Scientist: The target is a hydrogenase expression/formation protein from Pseudomonadota.

Target sequence: MSSPLIDRLTDELGYPRVTIKTLDAVLHAADNAVLFFTADPANTPEANDVAVVLPELVKHFNGRITPAVVAREDERTLQAMYGFELWPALVFLRKNQYLGTISKIRDWTDYLEQIQGFLDAGPVRPPAPRIPIIPA

Starting minibinder: SPAEDEIYSVAVNLLIYFRKARELDEEGREELKKKVKEFFKEHGGHHHDHDEDLEEILEQALEGGPEALFEFIIEIFLN

Folding the sequences together gives this model.
Amino acid sequence: MSSPLIDRLTDELGYPRVTIKTLDAVLHAADNAVLFFTADPANTPEANDVAVVLPELVKHFNGRITPAVVAREDERTLQAMYGFELWPALVFLRKNQYLGTISKIRDWTDYLEQIQGFLDAGPVRPPAPRIPIIPA
Amino acid sequence: SPAEDEIYSVAVNLLIYFRKARELDEEGREELKKKVKEFFKEHGGHHHDHDEDLEEILEQALEGGPEALFEFIIEIFLN
């Protein structure tokens, strides 16, 4: 499931929708990517808040992060790969390398500090998942 | 800029507050209006000569929900 505000990201703002098959190409098209994991916005309404804020974050970082929306069918597999547990989530990557995750809606300055920190520190190991999250 | 960051921070905080008020009843709507008006007073919006219209415009943005309120604040203060 999706929402009009999430659909706007792909349909109006041109954010690619990423799948497991397209992930590598999307990541290598930019220096740093941010992948947006929405869950079902009917059950996770906070996803709409992040959908409204994400374009402003992309604008603020002025080309240093390139956004994409994760296809719903692949969210659980990619969640397991990056080791986050809370939804919605923004996963930051440098090519195929993990930078960090911001889950749920955050205050503006919190976003700025964390994202700048990810970009400055560079790649780290993703957290190991505490419960297996691989879809059936 | 620092001034733009302050505006974005207020906009995001109001978005979070609105979301947590889940069922935006009359009381919650008045609380949100108070917070936005206090921000206008403290930061001196560019449209002081239209204060009476601000109340009506804000009420219309609140009818549009949290996302409309966010975009209203960005448009008013960053345009």
């Amino acid at each position: 499931m999706s929402s009009p505000l999430i659909d706007r990201l792909t349909d109006e703002l041109g954010y690619p929708r990423v799948t497991i098959k397209t992930l590598d190409a999307v990541l290598h098209a930019a220096d740093n990517a941010v992948l947006f994991f929405t869950a079902d916005p009917a059950n996770t309404p906070e996803a709409n808040d992040v959908a409204v804020v994400l374009p402003e974050l992309v604008k603020h970082f002025n080309g240093r992060i390139t956004p994409a929306v994760v296809a719903r069918e692949d969210e659980r597999t990619l969640q397991a790969m990056y080791g986050f547990e809370l939804w919605p989530a923004l996963v930051f990557l440098r090519k195929n390398q993990y930078l960090g995750t911001i889950s749920k809606i955050r205050d503006w300055t919190d976003y700025l500090e964390q994202i700048q920190g990810f970009l400055d520190a560079g790649p780290v190991r993703p957290p190991a998942p505490r419960i297996p999250i691989i879809p059936a | 800029s620092p001034a733009e960051d302050e505006i974005y921070s207020v906009a995001v905080n109001l978005l979070i507050y609105f979301r947590k008020a889940r069922e935006l009843d009359e009381e919650g709507r008045e609380e949100l209006k108070k917070k936005v008006k206090e921000f206008f007073k403290e930061h001196g919006g560019h449209h002081h000569d239209h204060d009476e219209d601000l109340e009506e415009i804000l009420e219309q943005a609140l009818e549009g929900g949290p996302e409309a309120l966010f975009e209203f604040i960005i448009e008013i203060f960053l345009n």

Colleague: Every structure and outcome here comes from computation, with no affinity actually measured.

Scientist: Is S9R/F70L a gain-of-affinity change in the binder?

Colleague: No, it reduces predicted affinity. Binder S9, in helix 1, only grazes target W108, while F70, in helix 4, rests against target V52, V53 and E56. The variant cannot be placed reliably. Leucine may cover the valines less well than a ring, but either substitution could be responsible. The starting design remains our template, the best so far.

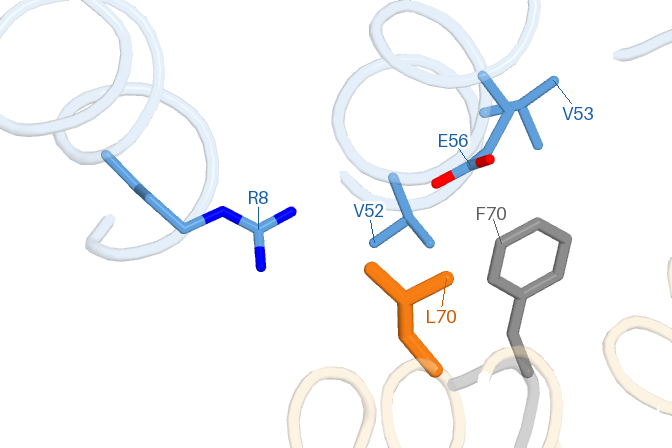
F70L laid onto the earlier design's pose near target R8, V52, V53 and E56, with the old side chain gray, the new one orange and target residues blue. Here and below, any dashes link polar atoms that lie close in one sampled model; the description keeps to bonds found in a majority of the models.

Scientist: Would Y8E/E71D bind more weakly than the template, or more strongly?

Colleague: More weakly, by the prediction. Binder Y8 hydrogen-bonds to target E56 and lies against W108, and binder E71 forms a salt bridge with target R8. No dependable binding mode emerges for the variant. A glutamate facing E56 would plausibly be repelled, though this step cannot separate the substitutions. Neither is kept.

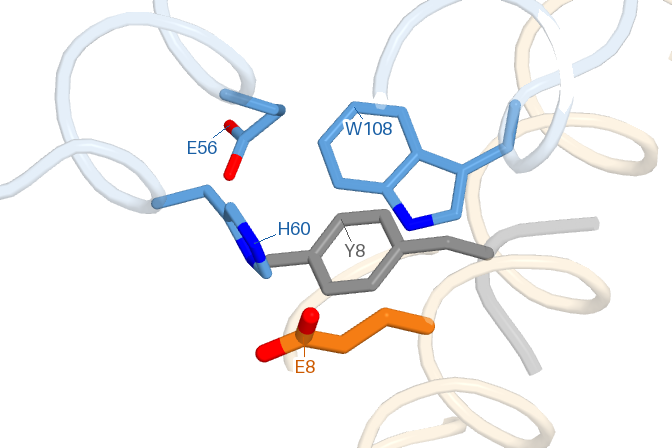
Y8E with target E56, H60 and W108.

Scientist: Is the interaction likely to be reinforced by L15G/F70Y?

Colleague: No, it is likely undermined, and the template stands. Binder L15, in helix 1, leans on target D49. Glycine removes that side chain and tends to loosen helices, while tyrosine brings a polar hydroxyl toward the target's valines. Either might hurt, but the modelled complex is too uncertain to tell.

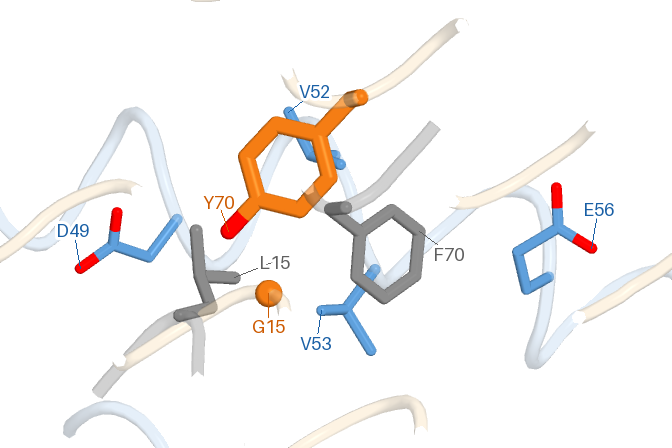
L15G/F70Y laid onto the earlier design's pose, with target D49, V52, V53 and E56.

Scientist: Does D5N gain affinity?

Colleague: Yes, predicted affinity improves. Binder D5, early in helix 1, hydrogen-bonds to target W108. Asparagine preserves that bond and also settles against the tryptophan. A neutral amide is probably easier to bury beside an aromatic ring than a charged carboxylate. D5N joins the template.

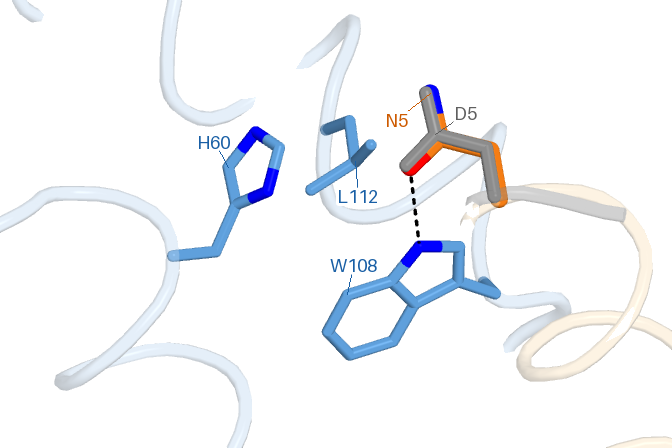
D5N with target H60, W108 and L112.

Scientist: Would N5Y make binding weaker or stronger?

Colleague: Much weaker, most likely, so N5 stays. The asparagine both bonds to and touches target W108, whereas the tyrosine variant has no credible placement. I infer that a large ring cannot reproduce the fit of the short amide.

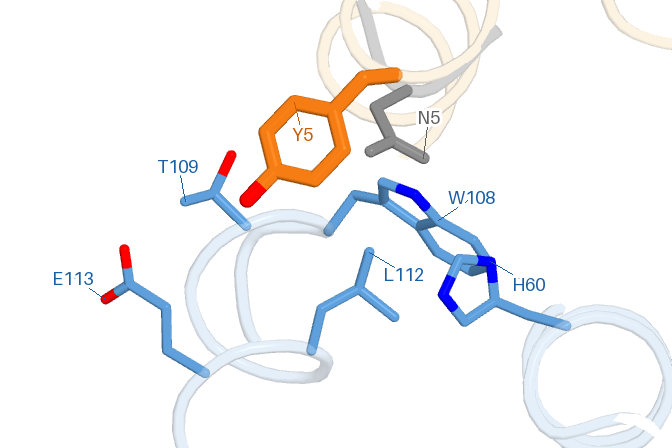
N5Y with target H60, W108, T109, L112 and E113.

Scientist: Is F70V likely to reinforce the interaction?

Colleague: No, it is predicted to undermine it badly, and F70 is retained. The model no longer settles on a complex. Valine is still hydrophobic, but probably too short to span target V52, V53 and E56, and it suits a helix less well. Since this substitution comes alone, it points to the phenylalanine itself as important.

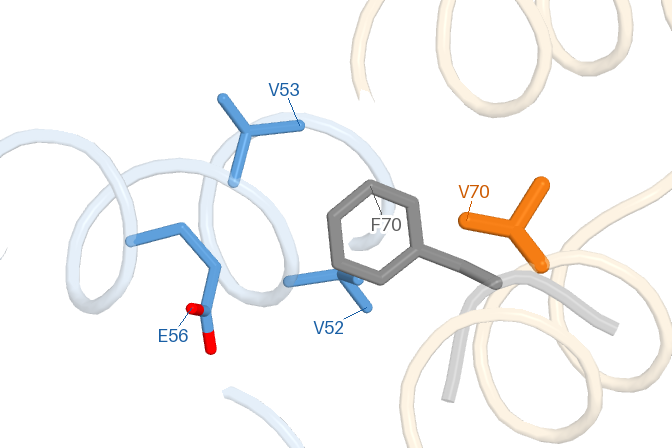
F70V with target V52, V53 and E56.

Scientist: Is Y8R a gain-of-affinity substitution?

Colleague: Yes, computed affinity rises. Tyrosine's hydrogen bond to target E56 gives way to a salt bridge, and arginine still lies against W108. Binder S9 now meets W108 and I74 meets E56, although binder E67 sits near the like-charged target D49. Arginine seems to suit both neighbors, offering charge to the acid and a long, flat side chain to the ring. The template takes Y8R.

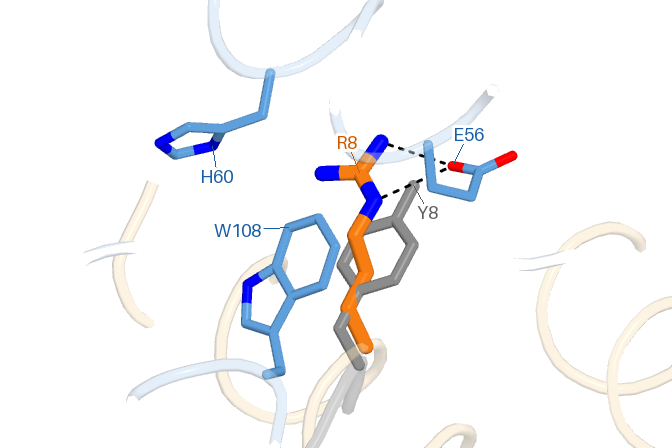
Y8R with target E56, H60 and W108.

Scientist: Would V12L/E67A bind more weakly or more strongly?

Colleague: Far more strongly, according to the prediction. Binder V12, in helix 1, touches target V53, D107 and W108, and leucine extends that to I105 and Y111. In helix 4, alanine gives up contact with target L5, keeps N48 and V52, and removes the negative charge beside D49. Binder N5 also gains a hydrogen bond to target H60, and R19 gains one to the backbone of P45. Fuller hydrophobic packing and less repulsion are both plausible causes, and both substitutions go forward.

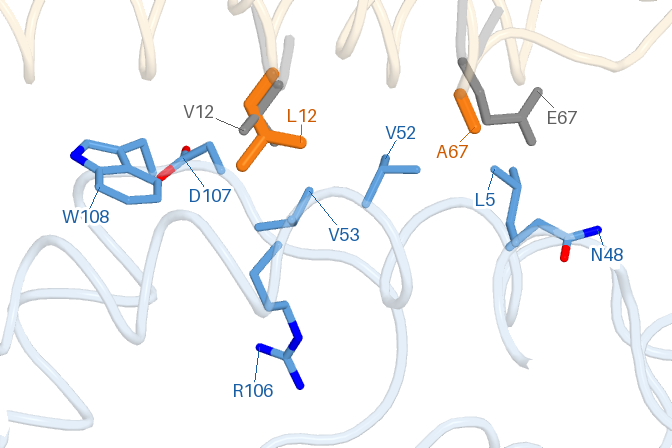
V12L/E67A with target L5, N48, V52, V53, R106, D107 and W108.

Scientist: Should L78K/N79Y reinforce the interaction?

Colleague: No, it is expected to undermine it severely. At the binder's C-terminus, L78 only brushes target E56, and N79 only brushes K59. The variant has no trustworthy docking arrangement, which such faint contacts do not explain. Both original residues stay.

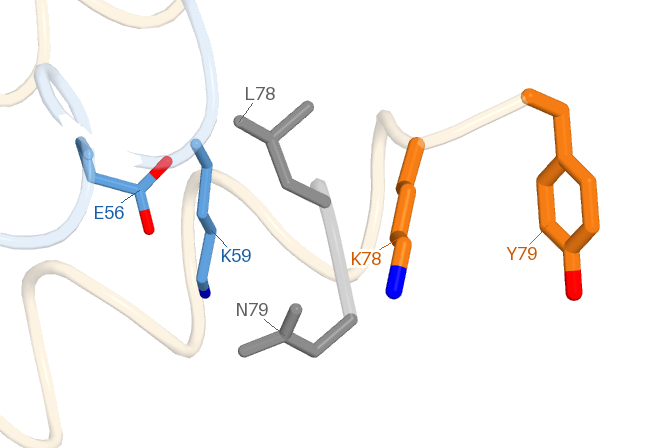
L78K/N79Y with target E56 and K59.

Scientist: Does R19K/F70A raise affinity?

Colleague: No, predicted affinity falls sharply, and the pair is dropped. Binder R19, in helix 1, forms a salt bridge with target D49, rests on P45 and hydrogen-bonds to its backbone. Lysine keeps the charge but lacks arginine's spread of hydrogen-bond donors, and alanine removes the ring at 70. The variant's position is unresolved, and the lost ring alone might account for that.

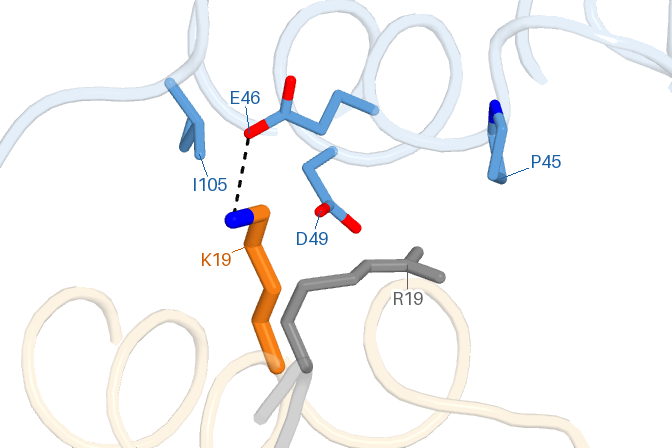
R19K with target P45, E46, D49 and I105.

Scientist: Would L15M/F70L be a weaker or a stronger binder?

Colleague: Much weaker, most likely. Methionine keeps the contact with target D49 and adds I105, but binder I16 loses I105, and A67 shifts from V52 to D49. Leucine at 70 touches only V52, letting go of V53 and E56. That fits the idea that the ring's breadth matters, though methionine may share the blame. The template is unchanged.

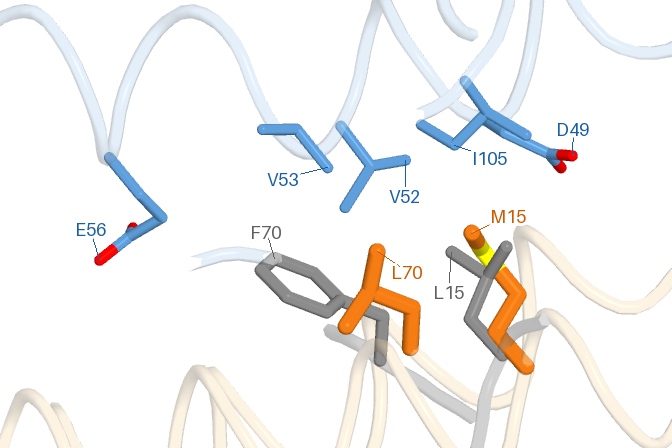
L15M/F70L with target D49, V52, V53, E56 and I105.

Scientist: Is the interaction likely to be reinforced by N5R/L15K?

Colleague: No, it is likely to be greatly undermined, so neither is adopted. In the template, N5 hydrogen-bonds to target H60 and W108, and L15 rests on D49. Lysine beside that aspartate sounds attractive, yet the variant finds no convincing fit. Arginine may be too long for position 5, or lysine may sacrifice useful nonpolar packing.

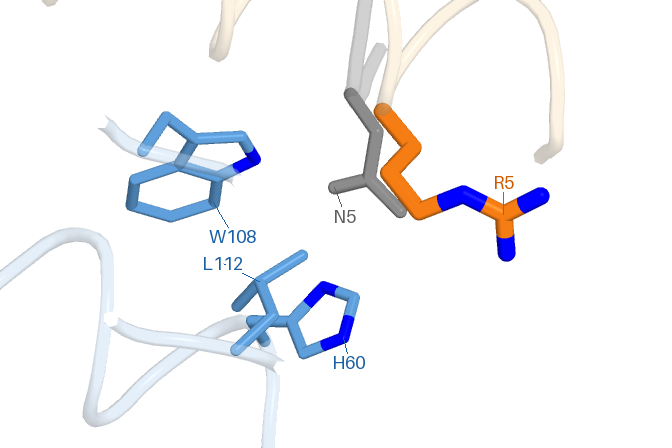
N5R with target H60, W108 and L112.

Scientist: Is L15Y a gain-of-affinity substitution?

Colleague: No, it lowers predicted affinity. Tyrosine adds a hydrogen bond to target D49 and touches V52, while binder I16 picks up D49 and A67 picks up L5. However, binder L12 loses target I105 and Y111, and I16 loses D107. The bulkier ring seems to win local contacts at the expense of packing farther along the helix. L15 stays.

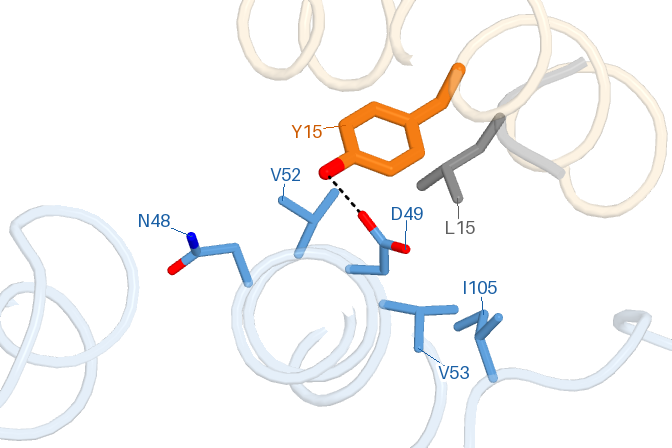
L15Y with target N48, D49, V52, V53 and I105.

Scientist: Would R19E weaken binding or strengthen it?

Colleague: Weaken it greatly, the prediction says. The salt bridge with target D49 and the contacts with P45 disappear, the glutamate hardly reaches D49, and the binder shifts on the target. Reversing the charge presumably turns attraction into repulsion. The template keeps R19.

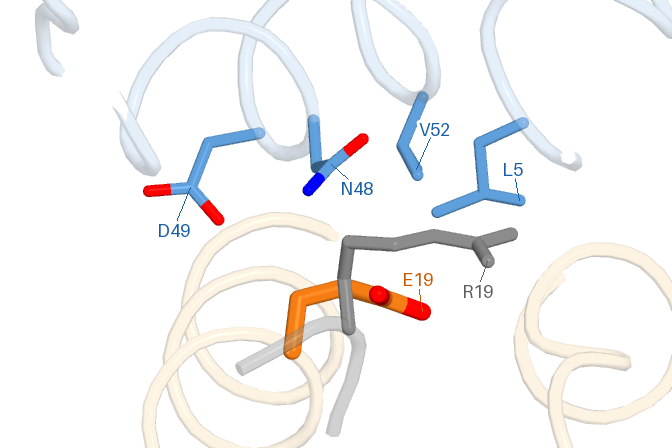
R19E, with the old binder laid onto the new pose, near target L5, N48, D49 and V52.

Scientist: Is Y17E/E71D likely to reinforce the interaction?

Colleague: Yes, it is likely reinforced, and both substitutions enter the template. Binder position 17 has no consistent target contact before or after. Aspartate at 71 keeps the salt bridge to target R8 and the contact with V52, so the contacts do not explain the gain. It does suggest that Y8E was the trouble when paired with E71D earlier.

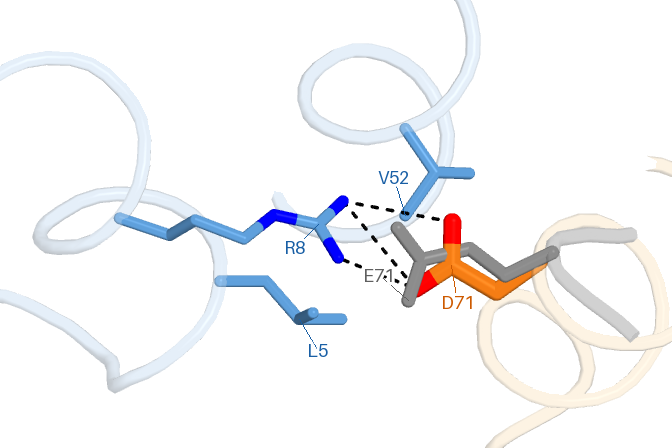
E71D with target L5, R8 and V52.

Scientist: Does P2K/S9K gain affinity?

Colleague: No, predicted affinity is about the same. Binder position 2 makes no lasting target contact with either residue, and lysine at 9 rests against target W108 as serine does. Neither new charge finds a partner, which may be why little changes. The template stays as it is.

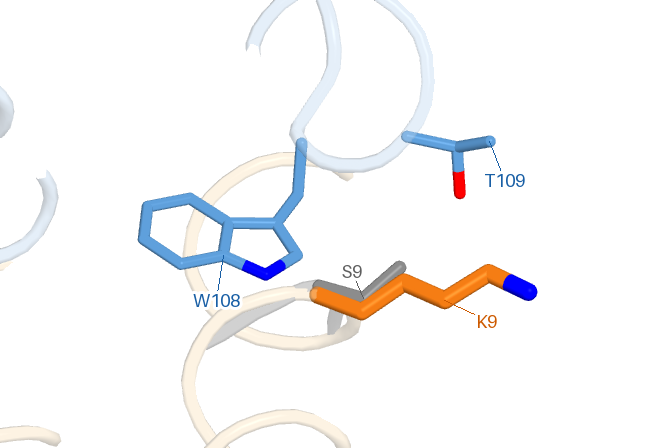
S9K with target W108 and T109.

Scientist: Would R19H/F70G bind more weakly or more strongly?

Colleague: Far more weakly, most likely, and it is set aside. No reliable complex is predicted. Histidine is shorter than arginine and mostly uncharged, so it probably cannot hold target D49 and P45 in the same way. Glycine leaves nothing to cover V52, V53 and E56. Either loss could be enough.

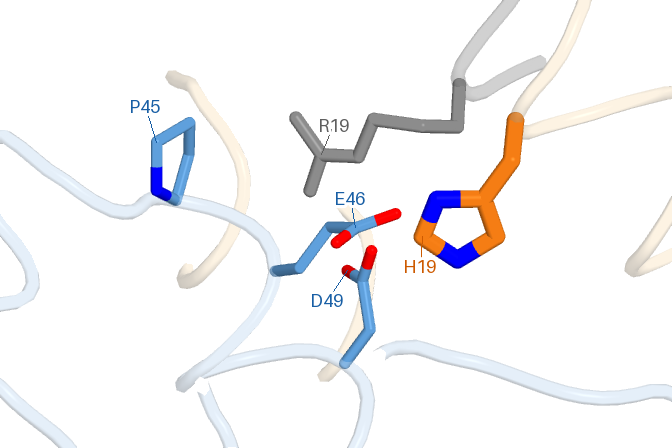
R19H laid onto the earlier design's pose, with target P45, E46 and D49.

Scientist: Which design comes out best overall?

Colleague: The one carrying D5N/Y8R/V12L/Y17E/E67A/E71D. Its interface is modelled with confidence, and it is predicted to bind far better than the start.

Final sequence: SPAENEIRSVALNLLIEFRKARELDEEGREELKKKVKEFFKEHGGHHHDHDEDLEEILEQALEGGPAALFDFIIEIFLN

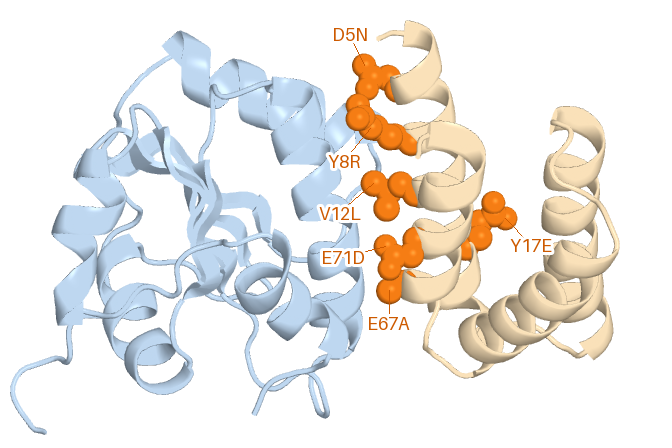
The whole final complex, with the target pale blue, the binder pale orange and side chains that differ from the start as orange spheres.

Scientist: What does this target want from a binder?

Colleague: The predictions favor hydrophobic packing bordered by well-matched polar groups. On binder helix 1, that means a small neutral amide at 5 for target H60 and W108, arginine at 8 for E56 and W108, and arginine at 19 for D49 and P45. Between them, leucine at 12 reaches V53 and the stretch from I105 to Y111, supported by L15 and I16.

On helix 4, they favor phenylalanine at 70 across target V52, V53 and E56, an acid at 71 facing target R8, and a small uncharged residue at 67, though alanine there is only seen together with L12.

They argue against acids facing target D49 or E56, bulky residues at binder position 5, and shrinking F70. They also disfavor tyrosine at 15, whose extra hydrogen bond comes with lost packing around L12.